# Fitting a helical minibinder to the loops of a DUF4468 protein

The binder covered a patch of the target, a DUF4468 domain-containing protein, made mostly of loops. It took in a serine-rich stretch, scattered aromatic and aliphatic side chains, and a cluster of charges near the start of a helix. The 75-residue minibinder laid two helices across it.

Target sequence: MKKLLLFLTLSTIFVNAQSFKLSPDGIINEKDTAKNYIVLDFADKSQAELFKATRMYLQKQFNSPDNVISIVDNDQIVVNAVAKYAVSNLDYTYQDIYTFKDGKIKYQPTIKYLQTNSNYSSSKLPYRGFDGIYNDNGQLNRENLKEPLEKYLNSKLTQIKTGIQKELTDNNF

Starting binder: DLEEELEELEEAIDHAIDIIALDLDSIKRILSRGGRRTPEQQQALEQRIAEARGVTADLIRLIQAYQQVAAQLNQ

Residues numbered 85 and above belong to the target, and lower numbers to the binder. Helix 1 ran from the target's Y85 and N89, past L90 and T116, to R142 and F130. Helix 2 followed the serine-rich loop around Y120.

All structures and changes in binding here were predicted, and none was measured. Each mutant was built on and compared with the best design so far, called the template.

## 1. D23T + D25E + E51D

This mutant was predicted to bind far more weakly than the starting design, and it had no reliable pose. On helix 1, D23 had only grazed the target's S123, while D25 formed a salt bridge with R142. On helix 2, E51 had hydrogen-bonded to T116, S118 and S123. Both acid swaps kept the charge but altered the reach, so a shorter side chain at 51 may have fallen short of those hydroxyls.

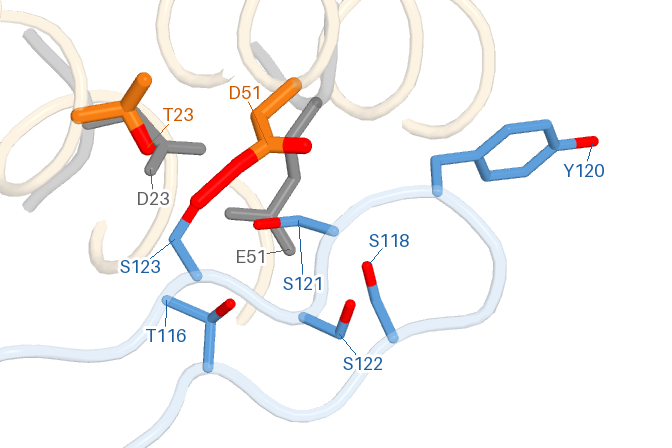
E51D and D23T beside the target's T116, S118 and S123, with old side chains in gray, new ones in orange and target residues in blue. Each close-up shows one of several predicted models, with close polar atoms joined by dashes; some don't hold up in repeat predictions, and the text doesn't count them.

## 2. L22Y + Q41F + E51Y

Predicted affinity fell steeply, and the binder's position became uncertain. L22 had rested against the target's L90 and T116, and Q41 against F130. Of these aromatic replacements, E51Y looked hardest to accommodate, since it put a bulky ring where a carboxylate had accepted hydrogen bonds from the loop.

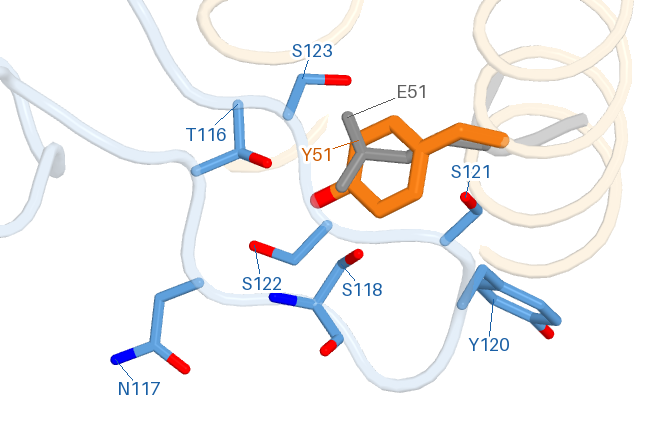
E51Y, overlaid on the template's pose, near the target's T116, S118 and Y120.

## 3. S26N + R33P

The pair underperformed in silico and gave no dependable complex. S26 had hydrogen-bonded to the target's D131 and R142, while R33 just brushed F130. Asparagine may have been too large for the serine's place, or proline may have disturbed the end of helix 1.

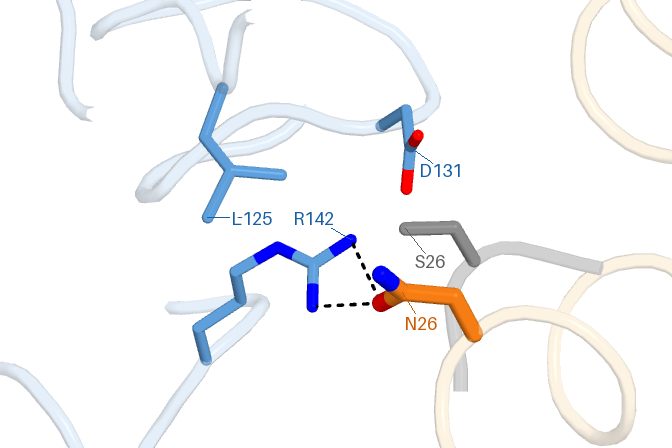
S26N among the target's L125, D131 and R142.

## 4. L22Y + Q47N + R48Y

This combination was predicted to bind more tightly and became the template. Y22 kept the leucine's packing against the target's L90 and T116, and N47 turned a glancing contact with S123 into a hydrogen bond. Y48 still leaned on S123. It gave up the arginine's salt bridge to D131 and hydrogen bond to the K124 backbone, but also removed a positive charge from beside R142.

Elsewhere, the binder's R29 gained a salt bridge with E143, while S26 lost its bond to D131. Relief of charge repulsion may have helped, though no single replacement could be credited. L22Y had also appeared in mutant 2, which suggested that its companions caused that loss.

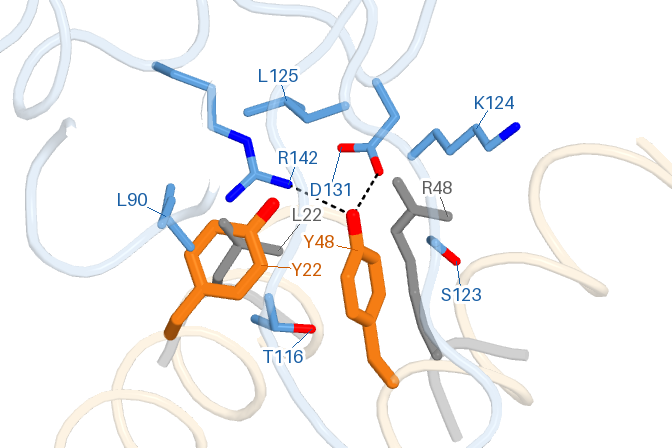
R48Y and L22Y with the target's L90, T116, S123, D131 and R142.

## 5. Y22R + Y48E

Charging both tyrosine positions made a much poorer predicted binder, with no trustworthy pose. The rings had lain against the target's L90, T116 and S123. Arginine at 22 would sit near the target's R142, and glutamate at 48 near D131, so either could have met repulsion.

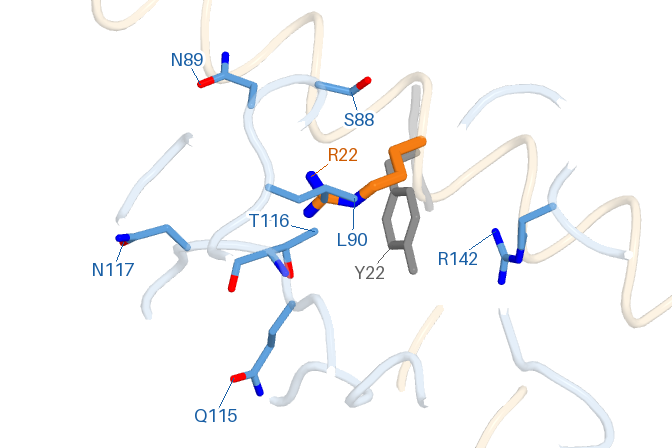
Y22R, superimposed on the template's pose, near the target's L90, T116 and R142.

## 6. I19E + S26F + R29M

Modelled affinity dropped sharply, and the complex could not be placed with confidence. All three replacements lay on helix 1. I19 had packed against the target's T116 and S118, S26 had hydrogen-bonded to R142, and R29 had engaged the N141 backbone and E143. The new side chains put charge at a packing site and removed polar groups facing the charged cluster, either of which could have hurt.

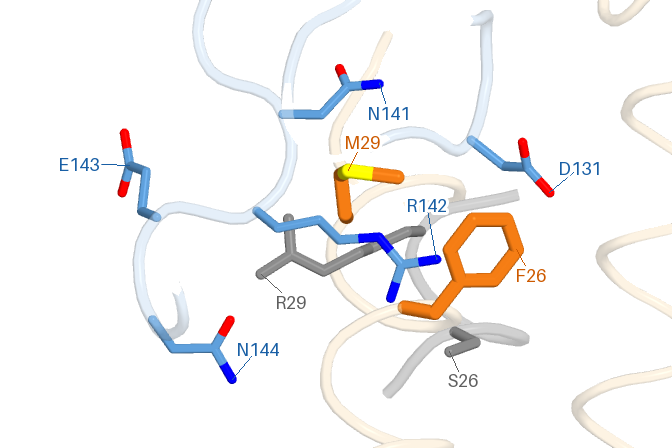
R29M and S26F facing the target's D131, N141, R142 and E143.

## 7. I19M + R29E + Y48V

This mutant was expected to bind far more weakly, and its pose was unresolved. Methionine kept position 19 hydrophobic beside the target's T116, while valine offered S123 less surface than the ring had. R29E was the likeliest culprit on chemical grounds, as it pointed an acid at its former salt-bridge partner, E143.

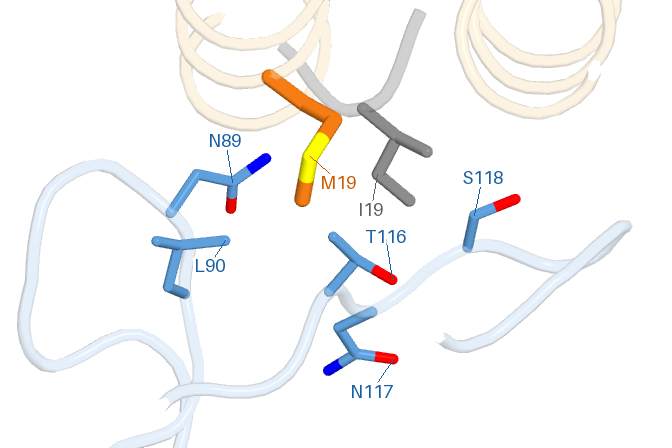
I19M next to the target's T116, N117 and S118.

## 8. S26R + Y48R

The double arginine mutant underperformed badly in silico, leaving no credible pose. S26 had hydrogen-bonded to the target's R142, and Y48 had packed on S123. The starting design had held a pose with R48, so suspicion fell on S26R, or on crowding both new positive charges around R142.

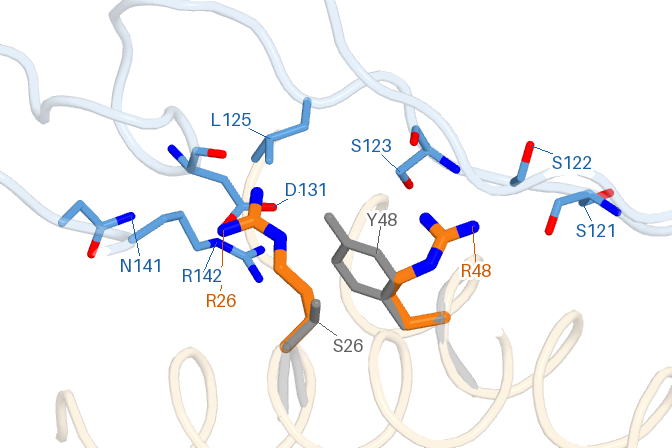
Y48R and S26R, laid over the template's pose, near the target's S123, D131 and R142.

## 9. Y22A + R29K + Q41L

Computed affinity plunged, and no binding arrangement was convincing. Alanine removed most of the side chain that had covered the target's L90 and T116. Lysine kept the charge facing E143 but lacked arginine's broad hydrogen-bonding group, and leucine changed the contact with F130. Their separate costs could not be told apart.

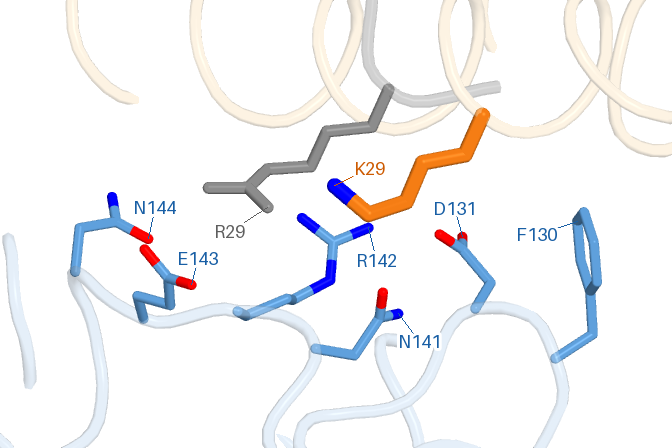
R29K beside the target's N141, R142 and E143.

## 10. D14L + R33W + E51S

The result was a far poorer predicted binder. S51 only skimmed the loop, losing the glutamate's hydrogen bonds to the target's T116 and S118. W33 scarcely reached F130, where arginine had both packed and bonded to the backbone. L14 lost a faint contact with N89. The loosened hold on the serine-rich loop seemed the most plausible cause.

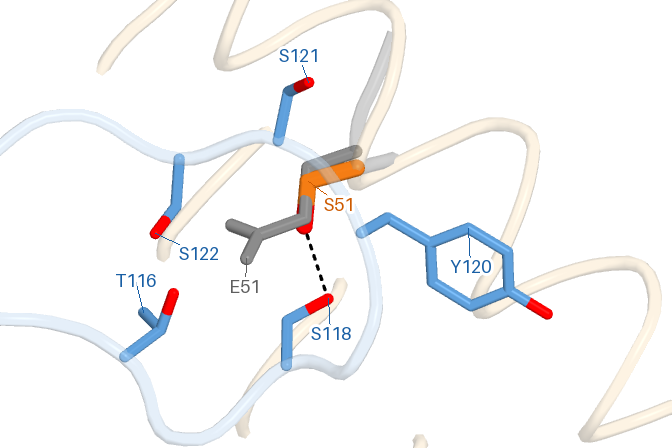
E51S opposite the target's T116, S118 and Y120.

## 11. I19P + I30V

Predicted binding weakened greatly. P19 still touched the target's T116 but no longer S118, and position 30 stayed marginal, now near F130 instead of D131. Contacts shifted elsewhere too: the binder's Y22 gained L125 and R142, while H15 and N47 lost hydrogen bonds to N117 and S123. Proline cannot donate a backbone hydrogen bond and may have distorted helix 1.

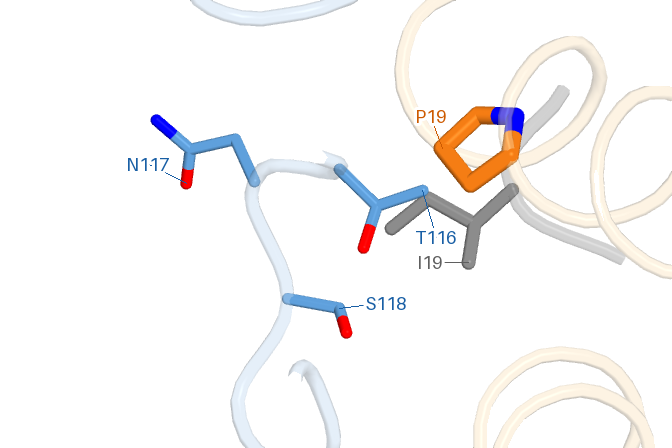
I19P alongside the target's T116, N117 and S118.

## 12. Y22R + R61E

This pair fell far behind the template in silico. R22 stayed on the target's L90 and bonded to the S88 backbone, but left T116. On helix 2, E61 lost a light touch on Y120, and N47 lost its bond to S123. Because R61 had been peripheral and Y22R also featured in mutant 5, the arginine at 22 was the stronger suspect.

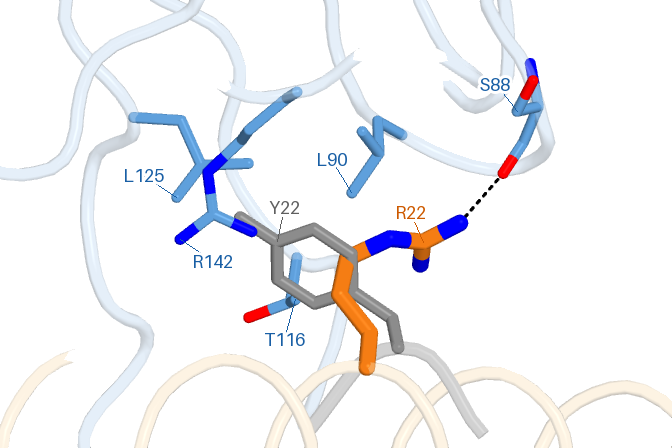
Y22R with the target's S88, L90, T116 and R142.

## 13. H15R + R33L

Predicted affinity rose, and both replacements entered the template. R15 packed against the target's Y85 and N89, giving up the histidine's hydrogen bond to the N117 backbone. L33 made only slight contact with F130, losing the arginine's packing and backbone bond. Meanwhile the binder's D14 gained a hydrogen bond to N89, and Y48 settled against D131. Arginine's long side chain may have suited the Y85 ring, but these mixed changes did not clearly explain the gain.

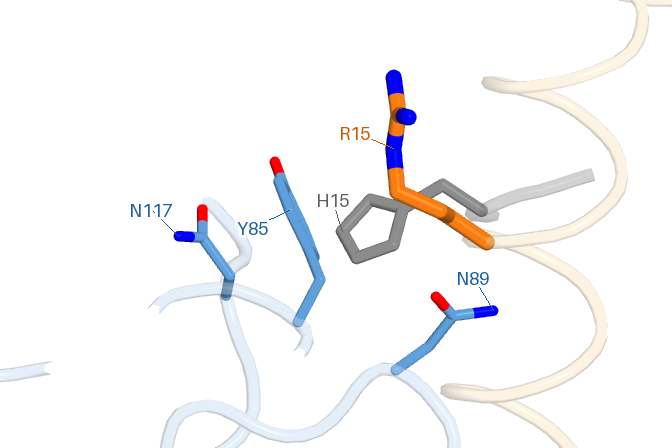
H15R near the target's Y85, N89 and N117.

## 14. D14Y + Y22D

The mutant was predicted to bind more weakly. Neither new side chain kept a steady contact, so the hydrogen bond from position 14 to the target's N89 vanished along with the packing on L90 and T116. The binder's D18 also let go of N89, and D25 of R142. A short, charged aspartate was probably a poor cover for the leucine beneath it.

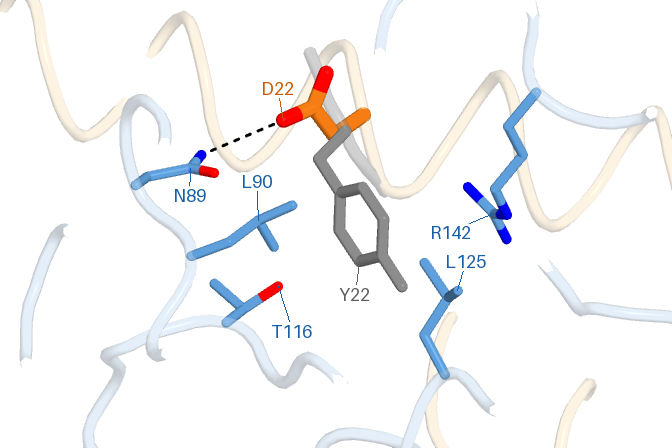
Y22D across from the target's L90, T116 and R142.

## 15. E8R + N47Q + Y48H

These replacements gave a poorer predicted binder. Position 8 had no lasting target contact before or after. Q47 rested on the target's S121 instead of hydrogen-bonding to S122 and S123. H48 preserved the hydrogen bond that tyrosine had by now formed with D131, but lost the packing on S123 and D131. The shorter amide and larger ring apparently fitted this stretch better.

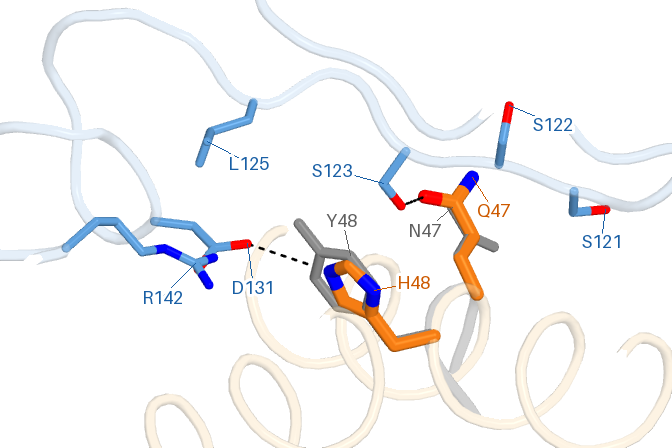
Y48H and N47Q by the target's S121, S122, S123 and D131.

## 16. Y48E + E51R

Affinity was predicted to fall heavily, and the pose was again in doubt. Glutamate at 48 would face the target's acidic D131, which tyrosine had packed against and bonded to. Arginine at 51 replaced the acceptor for the T116 and S118 hydroxyls with a bulky donor. Both looked unfavorable, in line with earlier mutants at these positions.

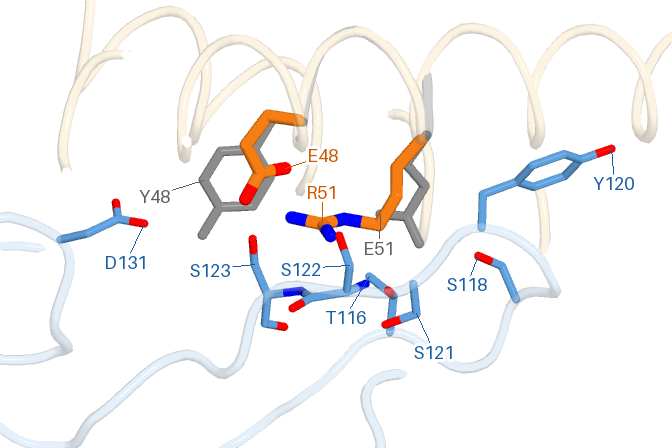
E51R and Y48E, placed on the template's pose, near the target's T116, S118 and D131.

## 17. D18H + A44I

This mutant outperformed the template in silico, and both replacements were kept. H18 retained the aspartate's hydrogen bond and packing with the target's N89. On helix 2, I44 packed against D131, whereas alanine had touched F130. The binder's E51 added contact with S122, and D14 lost its bond to N89. The larger side chains may have filled the interface better, though neither was tested alone.

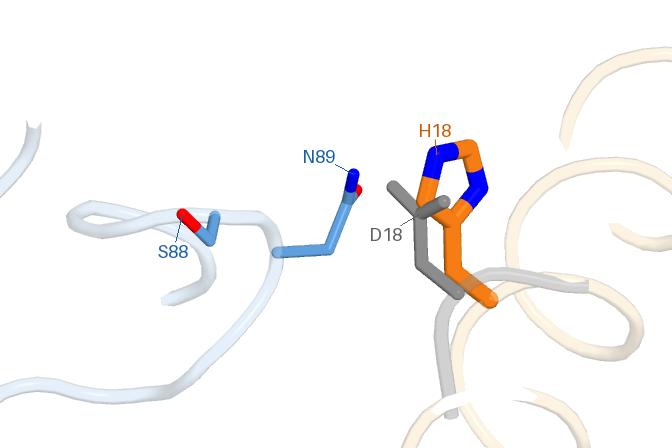
D18H next to the target's S88 and N89.

## What the target wants from a binder

Mutant 17 was the best design overall, carrying H15R + D18H + L22Y + R33L + A44I + Q47N + R48Y. It was predicted to bind far more tightly than the starting design, with a confidently modelled interface.

Final binder: DLEEELEELEEAIDRAIHIIAYDLDSIKRILSLGGRRTPEQQQILENYIAEARGVTADLIRLIQAYQQVAAQLNQ

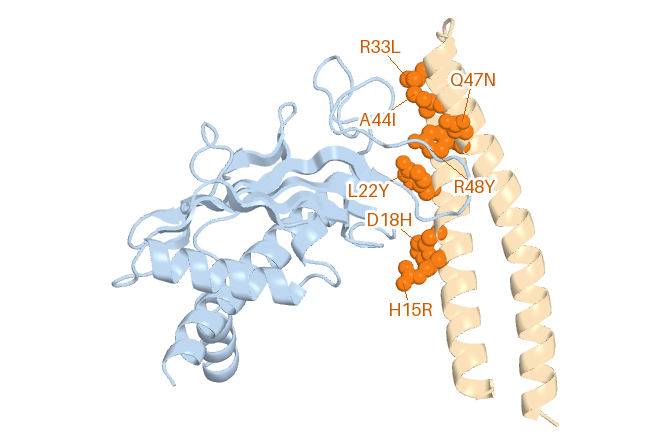
The final complex, with the target in pale blue, the binder in pale orange and the side chains that differ from the start as orange spheres.

Replacements always came in groups, so individual preferences remain inferences. On helix 1, the predictions favored a long side chain at 15 against the target's Y85, a hydrogen-bonding one at 18 for N89, and large uncharged ones at 19 and 22 over T116 and L90. The charged cluster suited an acid at 25 and a small serine at 26 for R142, with arginine at 29 reaching N141 and E143. The binder's I30, L33 and Q41 surrounded F130.

On helix 2, the predictions favored isoleucine at 44 and tyrosine at 48 against the target's D131, with asparagine at 47. Glutamate at 51 had the reach and chemistry for T116 and S118, and every mutant that replaced it was a far poorer predicted binder. The binder's G54, V55 and D58 cradled Y120 but were never varied.

The predictions argued against charged or tiny residues at 22, larger ones at 26, proline in helix 1, and acids at 29 or 48 facing the target's own acids. Even swaps that kept the charge accompanied predicted losses, suggesting that this surface cares about a side chain's length and shape as well.